# Substitutions in a minibinder against a Corynebacterium cell division protein

The target was a cell division protein from Corynebacterium.

Target sequence: MEPLNPVQIERDLRETNQRIYKGVEIVSKRYAEFLKAKSEYEDAQAHALLAAEGSIKDKEAQATIATKESRDARDVADAAYRRAKDLLRAVEGEQSALQTISAGIRQAYAGAHHGTP

Starting binder sequence: SEEAYLKIDKIEQDFKMAAADEFVKSADKLEKEGEPAGDRILEELQSALSRLAEEAVAKMFEALEEKKKEKAAAAQ

A model of the two together, with the target as the first chain:
């Protein structure tokens, strides 16, 4: 096992931070795509209601039929975002569990280092 | 000492880096294969993370056990 040095630790920390930021960007990208699809669906629904004829119920039925594609696109984007969040939550959960274990091991290390200089 | 804390920090950072890599791989798969593969991709990610965590914990305990043996040998 090669001995550790501060320069290598600093480099590893920067690389780890870069990968964490990339993961957050992936989730943020999916959220932005969901918001865009949601906005497009809401716009399509408003236009379909304005173009519809008849009673309020007739207009709502027409708008629902006319906006199926944009509604489905919103739902797909929503699912993709939620899956990306699930993946990130899995990573965060495991990191938190490991951090708890490492804290205990560091305390045991402190006890092992007490002794003769 | 400072060197012992650096060993634990290194093991943690190696785990974080590997875990982030697995997340990026899983997110790429989800983008390419789509939501129908989501449950499988999540399960694969969780399995990979558990393996990485077990490896990291094992390395931490090995480092602790090595230090205990050094202390015991010095006291003999």
């Amino acid at each position: 096992m090669e001995p550790l040095n501060p320069v290598q630790i600093e480099r590893d920390l920067r690389e780890t931070n870069q990968r964490i930021y990339k993961g957050v960007e992936i989730v943020s990208k999916r959220y932005a795509e969901f918001l865009k699809a949601k906005s497009e669906y809401e716009d399509a629904q408003a236009h379909a209601l304005l173009a519809a004829e008849g009673s309020i119920k007739d207009k709502e039925a027409q708008a629902t039929i006319a906006t199926k594609e944009s509604r489905d696109a919103r739902d797909v984007a929503d699912a993709a975002y939620r899956r990306a969040k699930d993946l990130l939550r899995a990573v965060e959960g495991e990191q938190s569990a490991l951090q708890t274990i490492s804290a205990g091991i560091r305390q045991a290390y402190a006890g092992a280092h007490h002794g003769t200089p | 000492s400072e060197e012992a804390y650096l060993k634990i920090d290194k093991i943690e950072q190696d785990f974080k880096m590997a875990a982030a890599d697995e997340f990026v791989k899983s997110a790429d798969k989800l983008e390419k294969e789509g939501e129908p593969a989501g449950d499988r991709i999540l399960e694969e990610l969780q399995s990979a993370l558990s393996r990485l965590a077990e490896e990291a914990v094992a390395k931490m305990f090995e480092a602790l056990e090595e230090k205990k043996k050094e202390k015991a040998a010095a006291a003999q």

All structures, and the effect of every sequence change, were inferred from computational predictions rather than measured.

## p.Ile8Asp, p.Phe23Ile and p.Lys67Tyr

In the starting binder, the first template, Ile8 touched target Arg106 and Tyr109, Phe23 lay among target Gly23, Ile26, Leu87, Leu88 and Val91, and Lys67 met target Tyr109, Ala112 and His113. The substitutions were predicted to impair binding. No reliable pose emerged, but shrinking Phe23 or charging position 8 may have weakened nonpolar packing.

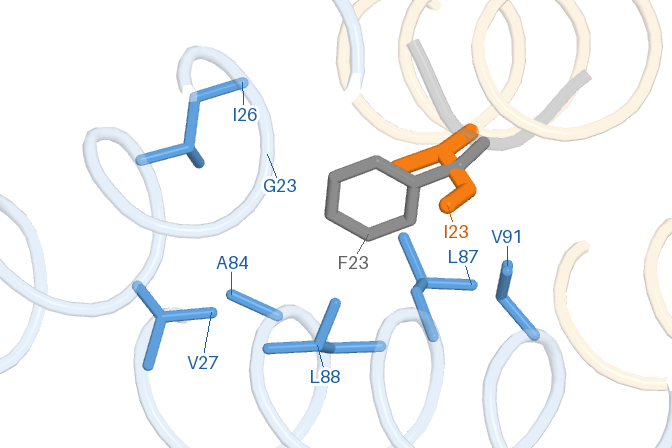
The p.Phe23Ile site, with the old side chain gray, the new one orange, and target residues including Ile26, Leu87 and Val91 blue. In every panel, a dashed line is a polar contact in that particular model; the text counts only contacts that most of the models share.

## p.Leu6Lys, p.Phe15Lys and p.Ala20Gln

Binder Leu6 contacted target Leu4 and Ile9, Phe15 lay against target Glu94, Gln95 and Leu98, and Ala20 touched target Arg19. The predicted loss was large. The binder could not be placed confidently; long polar side chains plausibly suited these packing sites poorly.

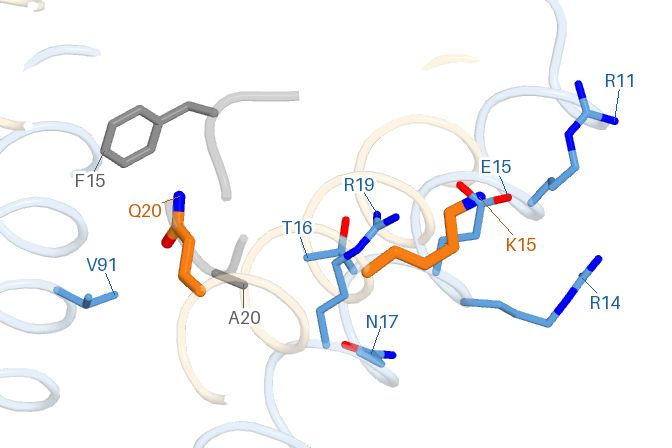
The p.Ala20Gln and p.Phe15Lys sites, overlaid on the template's pose, with target Thr16, Arg19 and Val91.

## p.Val24Phe, p.Gly38Met and p.Leu49Met

Binder Val24 touched target Lys22 and Ile26, Gly38 grazed target Arg83, and Leu49 rested on target Ala90, Val91 and Glu94. This combination was expected to hurt binding. Added bulk might have crowded the interface, though the pose was too uncertain to tell.

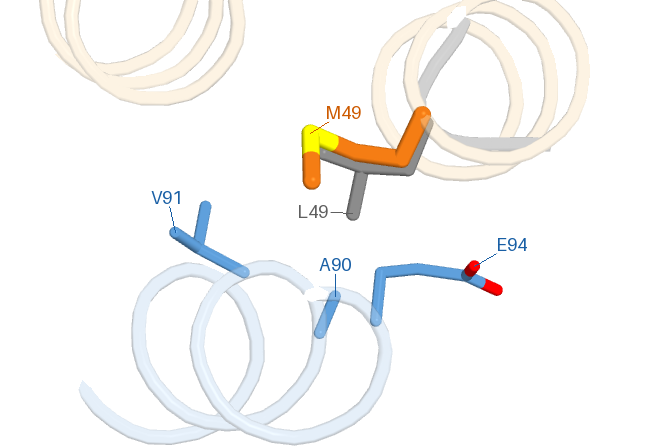
The p.Leu49Met site with target Ala90, Val91 and Glu94.

## p.Lys7Arg and p.Ala19Leu

Binder Lys7 only brushed target Leu4 and Tyr109, as Ala19 did target Val91 and Gln95. Predicted binding was essentially unchanged, and the template stayed. Arg7 found no lasting partner, while Leu19 packed against target Val91 and Gln95. Binder Phe15 lost its contact with that glutamine, so the variant may simply have traded packing between neighbors.

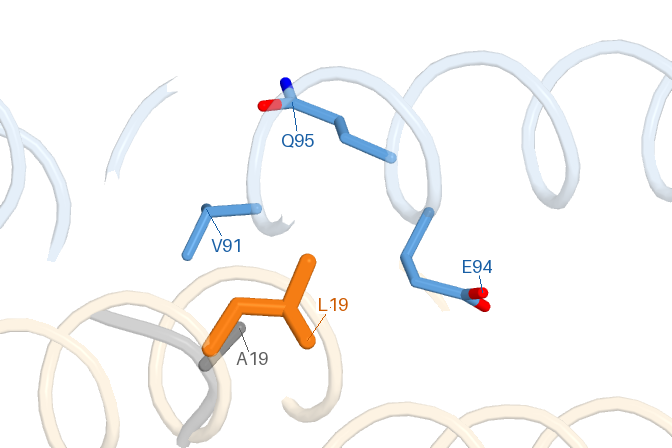
The p.Ala19Leu site with target Val91, Glu94 and Gln95.

## p.Glu35Tyr and p.Asp39Phe

Binder Glu35 and Asp39 formed salt bridges with target Arg83, and Glu35 also touched target Ala79. The aromatic replacements were predicted to impair binding severely. No dependable pose resulted. The rings may have been too bulky, or removing both acids may have left the arginine poorly compensated.

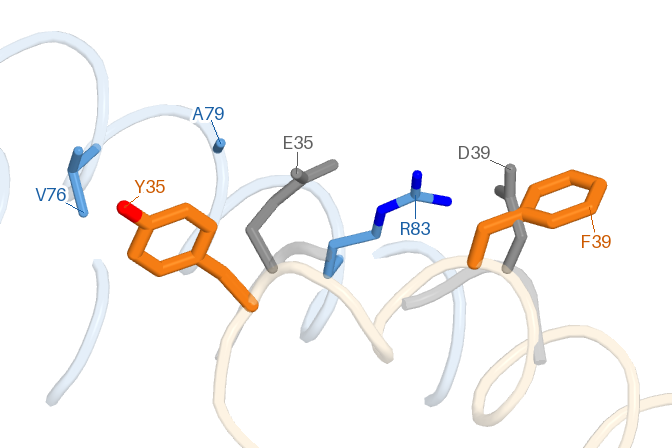
The p.Glu35Tyr and p.Asp39Phe sites, overlaid on the template's pose, with target Val76, Ala79 and Arg83.

## p.Gln13Ser, p.Ile41Phe and p.Leu49Trp

Binder Gln13 touched target Leu13 and hydrogen-bonded to target Thr16, Ile41 grazed target Leu87, and Leu49 met target Ala90, Val91 and Glu94. A predicted loss followed, with the binder's placement unresolved. Serine has less reach than glutamine, and the large rings may not have fitted against the target helix.

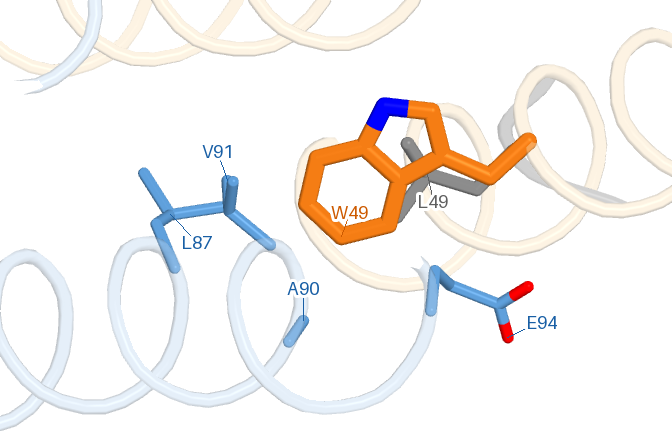
The p.Leu49Trp site with target Leu87, Ala90, Val91 and Glu94.

## p.Ile8Leu, p.Leu49Phe and p.Lys67Gln

Binder Ile8 and Lys67 both contacted target Tyr109, while Leu49 occupied the patch around target Val91. These substitutions were expected to hurt binding, and gave no trustworthy pose. Methionine, tryptophan and phenylalanine at position 49 had all accompanied losses, suggesting that leucine fitted better, although none was tested alone.

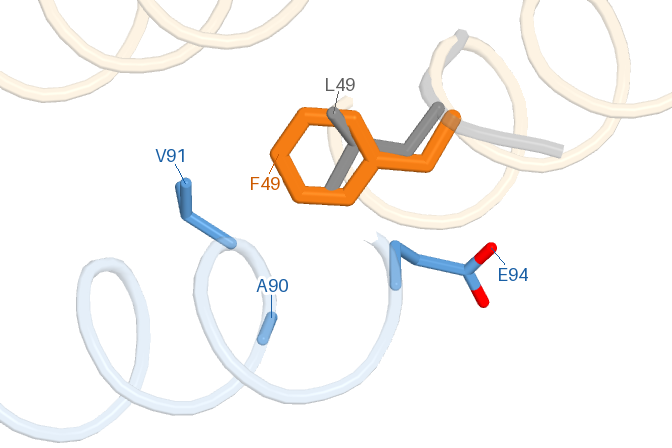
The p.Leu49Phe site with target Ala90, Val91 and Glu94.

## p.Val24Leu, p.Leu64Val and p.Lys71Glu

Binder Val24 touched target Lys22 and Ile26, and Leu64 touched target Ala108 and Tyr109. Binder Lys71 lay against target Ala112 and hydrogen-bonded to the backbone of target Gly111. The variant was predicted to improve binding and became the template.

Leu24 retained contact with target Lys22, and Val64 with target Tyr109, while Glu71 hydrogen-bonded to target Tyr109 and His113. Unlike lysine, glutamate can accept hydrogen bonds from such side chains, which may have contributed to the shared gain.

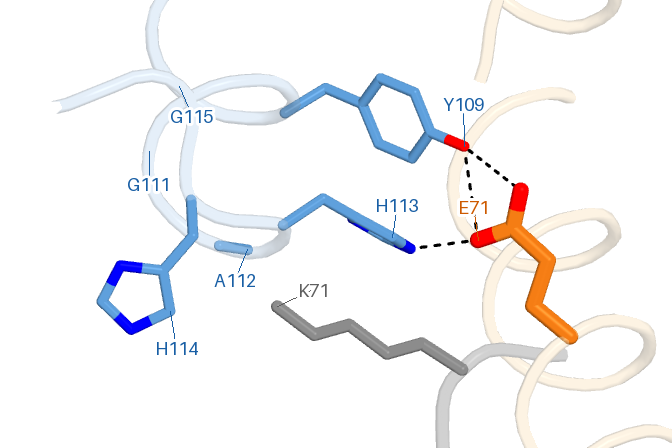
The p.Lys71Glu site with target Tyr109, Gly111, Ala112 and His113.

## p.Met17Tyr and p.Glu71Tyr

Binder Met17 lay against target Glu15 and Arg19, and Glu71 bonded to target Tyr109 and His113. Introducing the tyrosines brought a predicted loss. Tyr17 packed against and hydrogen-bonded to target Arg19, but Tyr71 merely rested on target His113. Losing the glutamate's hydrogen bonds perhaps outweighed the new bond.

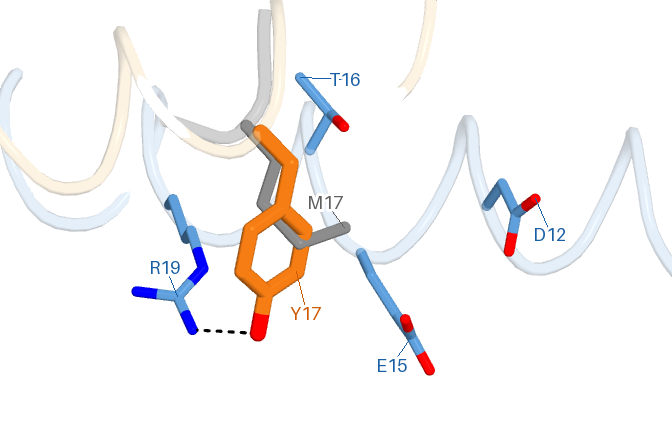
The p.Met17Tyr site with target Glu15 and Arg19.

## p.Lys10Gly, p.Gln13Pro and p.Met17Gln

Binder Lys10 touched target Leu4 and formed a salt bridge with target Asp12, Gln13 met target Leu13, and Met17 met target Glu15 and Arg19. The changes were expected to hurt binding greatly, and the pose was uncertain. Glycine is flexible and proline lacks the backbone hydrogen a helix needs, so the binder's first helix may have been destabilized.

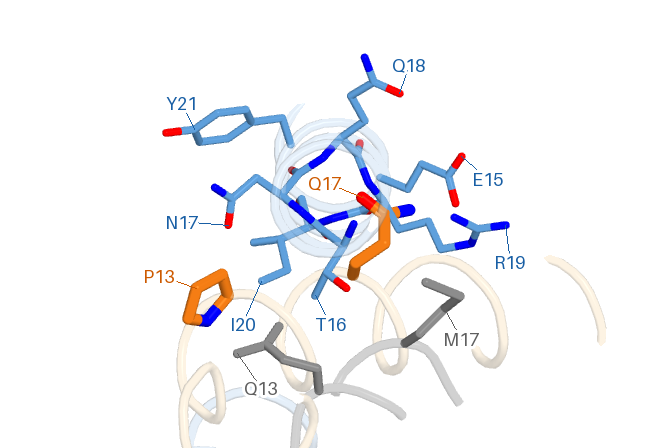
The p.Met17Gln and p.Gln13Pro sites, overlaid on the template's pose, with target Glu15, Thr16 and Arg19.

## p.Glu35Val and p.Lys67Ala

Binder Glu35 touched target Ala79 and paired with target Arg83, while Lys67 now only skimmed target Tyr109. The predicted gain was large, and both substitutions entered the template.

Val35 gave up the salt bridge but packed against target Ala79 and Ala80, and Ala67 settled on target Tyr109. Compact nonpolar side chains probably matched these surfaces better than long charged ones, though their contributions could not be separated. Binder Asp39 remained to partner target Arg83.

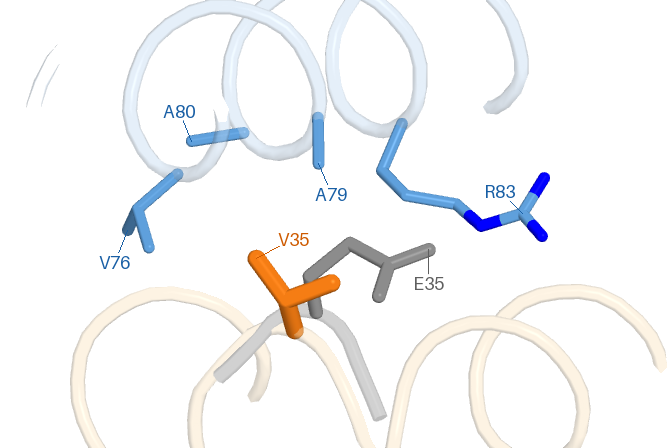
The p.Glu35Val site with target Val76, Ala79, Ala80 and Arg83.

## p.Glu31Asn, p.Val57Ala and p.Phe61Glu

Binder Glu31 scarcely reached target Arg30, Val57 contacted target Ile101, and Phe61 contacted target Ile105. Predicted binding held about level, so the template was kept. Asn31 stayed marginal, Ala57 largely lost its packing, and Glu61 still leaned on target Ile105. These positions appeared tolerant.

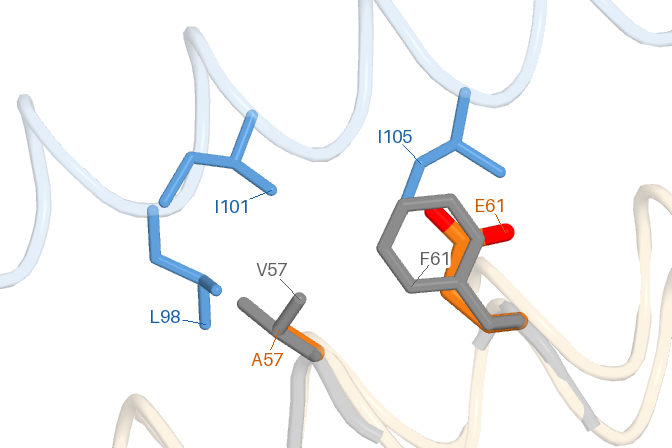
The p.Val57Ala and p.Phe61Glu sites with target Leu98, Ile101 and Ile105.

## p.Glu3Arg and p.Leu42Phe

Binder Glu3 had no consistent target partner, and Leu42 touched target Asp86 and Leu87. The variant was predicted to be neutral and was not adopted. Arg3 remained unengaged, while Phe42 kept leucine's contacts and also reached target Ala90. The contacts did not explain why this extra packing brought no benefit.

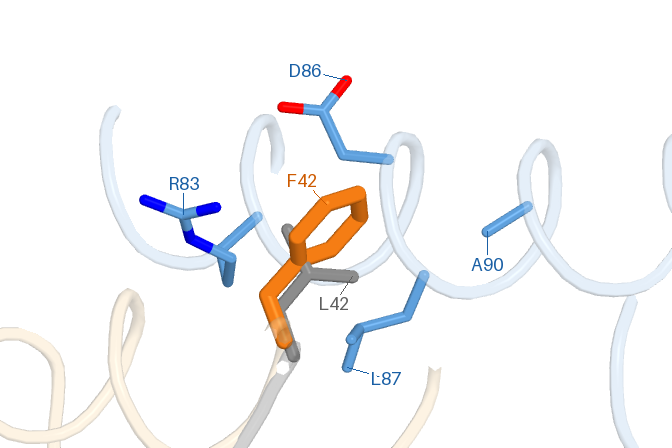
The p.Leu42Phe site with target Asp86, Leu87 and Ala90.

## p.Asp14Ile and p.Val35Ala

Binder Asp14 sat near the like charge of target Asp12, and Val35 covered target Ala79 and Ala80. The pair was predicted to impair binding. Ile14 removed the repulsion but made no stable contact, and Ala35 hardly reached target Ala79. Alanine was probably too small for the space valine had filled.

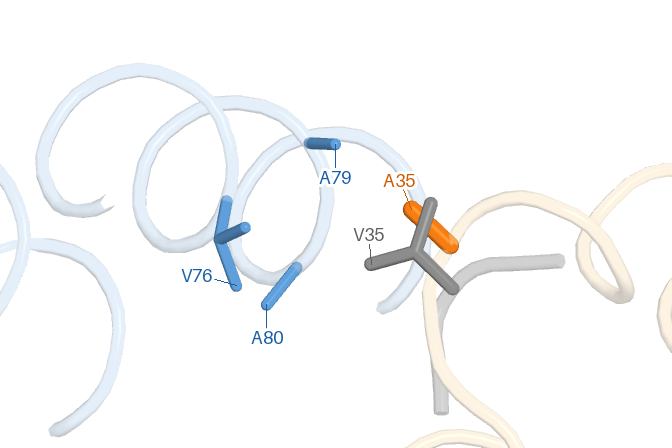
The p.Val35Ala site with target Val76, Ala79 and Ala80.

## p.Glu12Asp and p.Glu31Gln

Binder Glu12 touched target Gln99, hydrogen-bonded to target Ser102 and formed a salt bridge with target Arg106; Glu31 brushed target Arg30. The result was a predicted loss. Gln31 gained a hydrogen bond to target Arg30, but Asp12 made only glancing contacts. Aspartate keeps glutamate's charge but is a methylene shorter, so reach probably mattered.

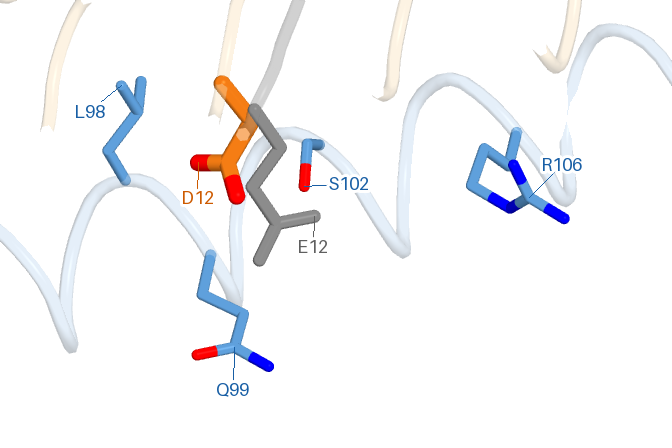
The p.Glu12Asp site with target Gln99, Ser102 and Arg106.

## p.Ala19Leu and p.Glu71Ala

Binder Ala19 lightly touched target Val91 and Gln95, and Glu71 hydrogen-bonded to target Tyr109 and His113. This variant was expected to hurt binding sharply. Leu19 again packed against target Val91 and Gln95, whereas Ala71 had no steady partner. Because p.Ala19Leu had appeared in a neutral variant, albeit on an earlier template, losing Glu71 was the likelier cause.

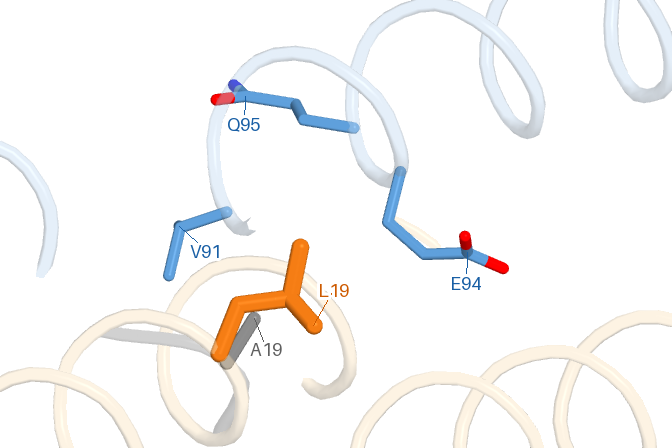
The p.Ala19Leu site beside target Val91, Glu94 and Gln95.

## p.Tyr5Asp, p.Leu6Lys and p.Ala56Ser

Binder Tyr5 rested on target Arg106 and Tyr109, Leu6 on target Leu4, and Ala56 on target Leu98. Little change in binding was predicted, and the template stood. Asp5 and Lys6 kept only faint contacts, while Ser56 still met target Leu98. Tolerance of Lys6 here suggested that p.Phe15Lys or p.Ala20Gln had driven the large loss in their shared variant.

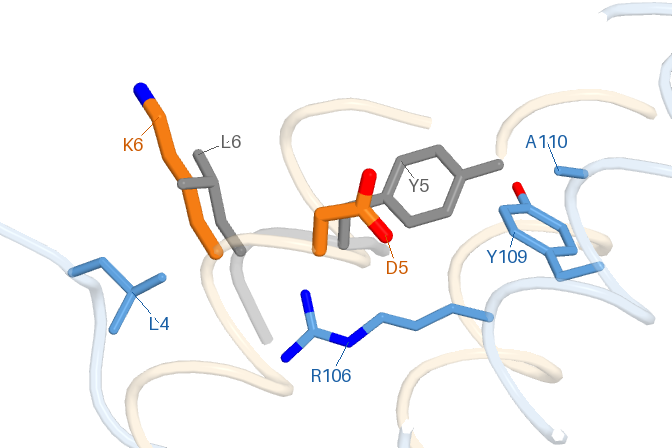
The p.Tyr5Asp and p.Leu6Lys sites with target Leu4, Arg106 and Tyr109.

## p.Ala27Leu and p.Ala53Arg

Binder Ala27 only grazed target Leu87, and Ala53 touched target Glu94. The substitutions were predicted to improve binding greatly and were carried forward.

Leu27 reached target Gly23, Ile26, Ala84 and Leu87, where the small glycine and alanine plausibly left room for it. Arg53 kept the packing against target Glu94 and added a salt bridge. Filling a hollow and pairing a charge could each have helped, but neither was isolated.

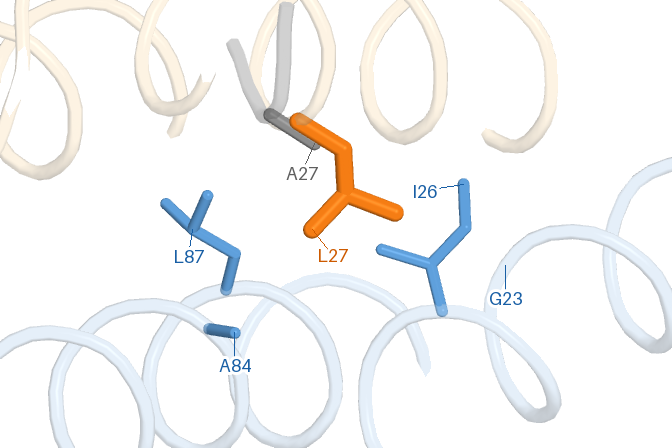
The p.Ala27Leu site with target Gly23, Ile26, Ala84 and Leu87.

## The resulting design

The best design overall carried p.Val24Leu, p.Ala27Leu, p.Glu35Val, p.Ala53Arg, p.Leu64Val, p.Lys67Ala and p.Lys71Glu. It showed a large predicted gain over the start, with a confidently modelled interface.

Final sequence: SEEAYLKIDKIEQDFKMAAADEFLKSLDKLEKEGVPAGDRILEELQSALSRLREEAVAKMFEAVEEAKKEEAAAAQ

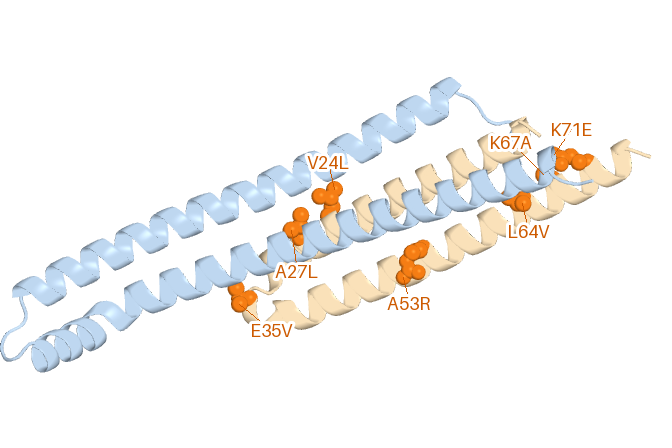
The whole final complex, with the target pale blue, the binder pale orange, and side chains differing from the start as orange spheres.

## What the predictions favored

The predictions favored two binder helices presenting well-sized nonpolar side chains. Binder Phe23 and Leu27 covered the surface around target Gly23 and Leu87, Leu49 met target Val91, and Phe15 met target Leu98. Compact residues appeared to suit other sites: Val35 against target Ala79 and Ala80, Ala20 against target Arg19, and Ala67 against target Tyr109.

Around this packing, they favored polar groups long enough to reach their partners, especially binder Glu12 at target Ser102 and Arg106, and Glu71 at target Tyr109 and His113. The best design also paired binder Asp39 with target Arg83, and Arg53 with target Glu94. Binder positions 3, 5, 6, 57 and 61 seemed more forgiving.

Because substitutions came in groups, these preferences remained inferences. The predictions argued against proline or glycine within the binder's first helix, long polar residues at 15 and 20, aromatic rings at 35, 39 and 49, and shortening Glu12, Phe23, Val35 or Glu71.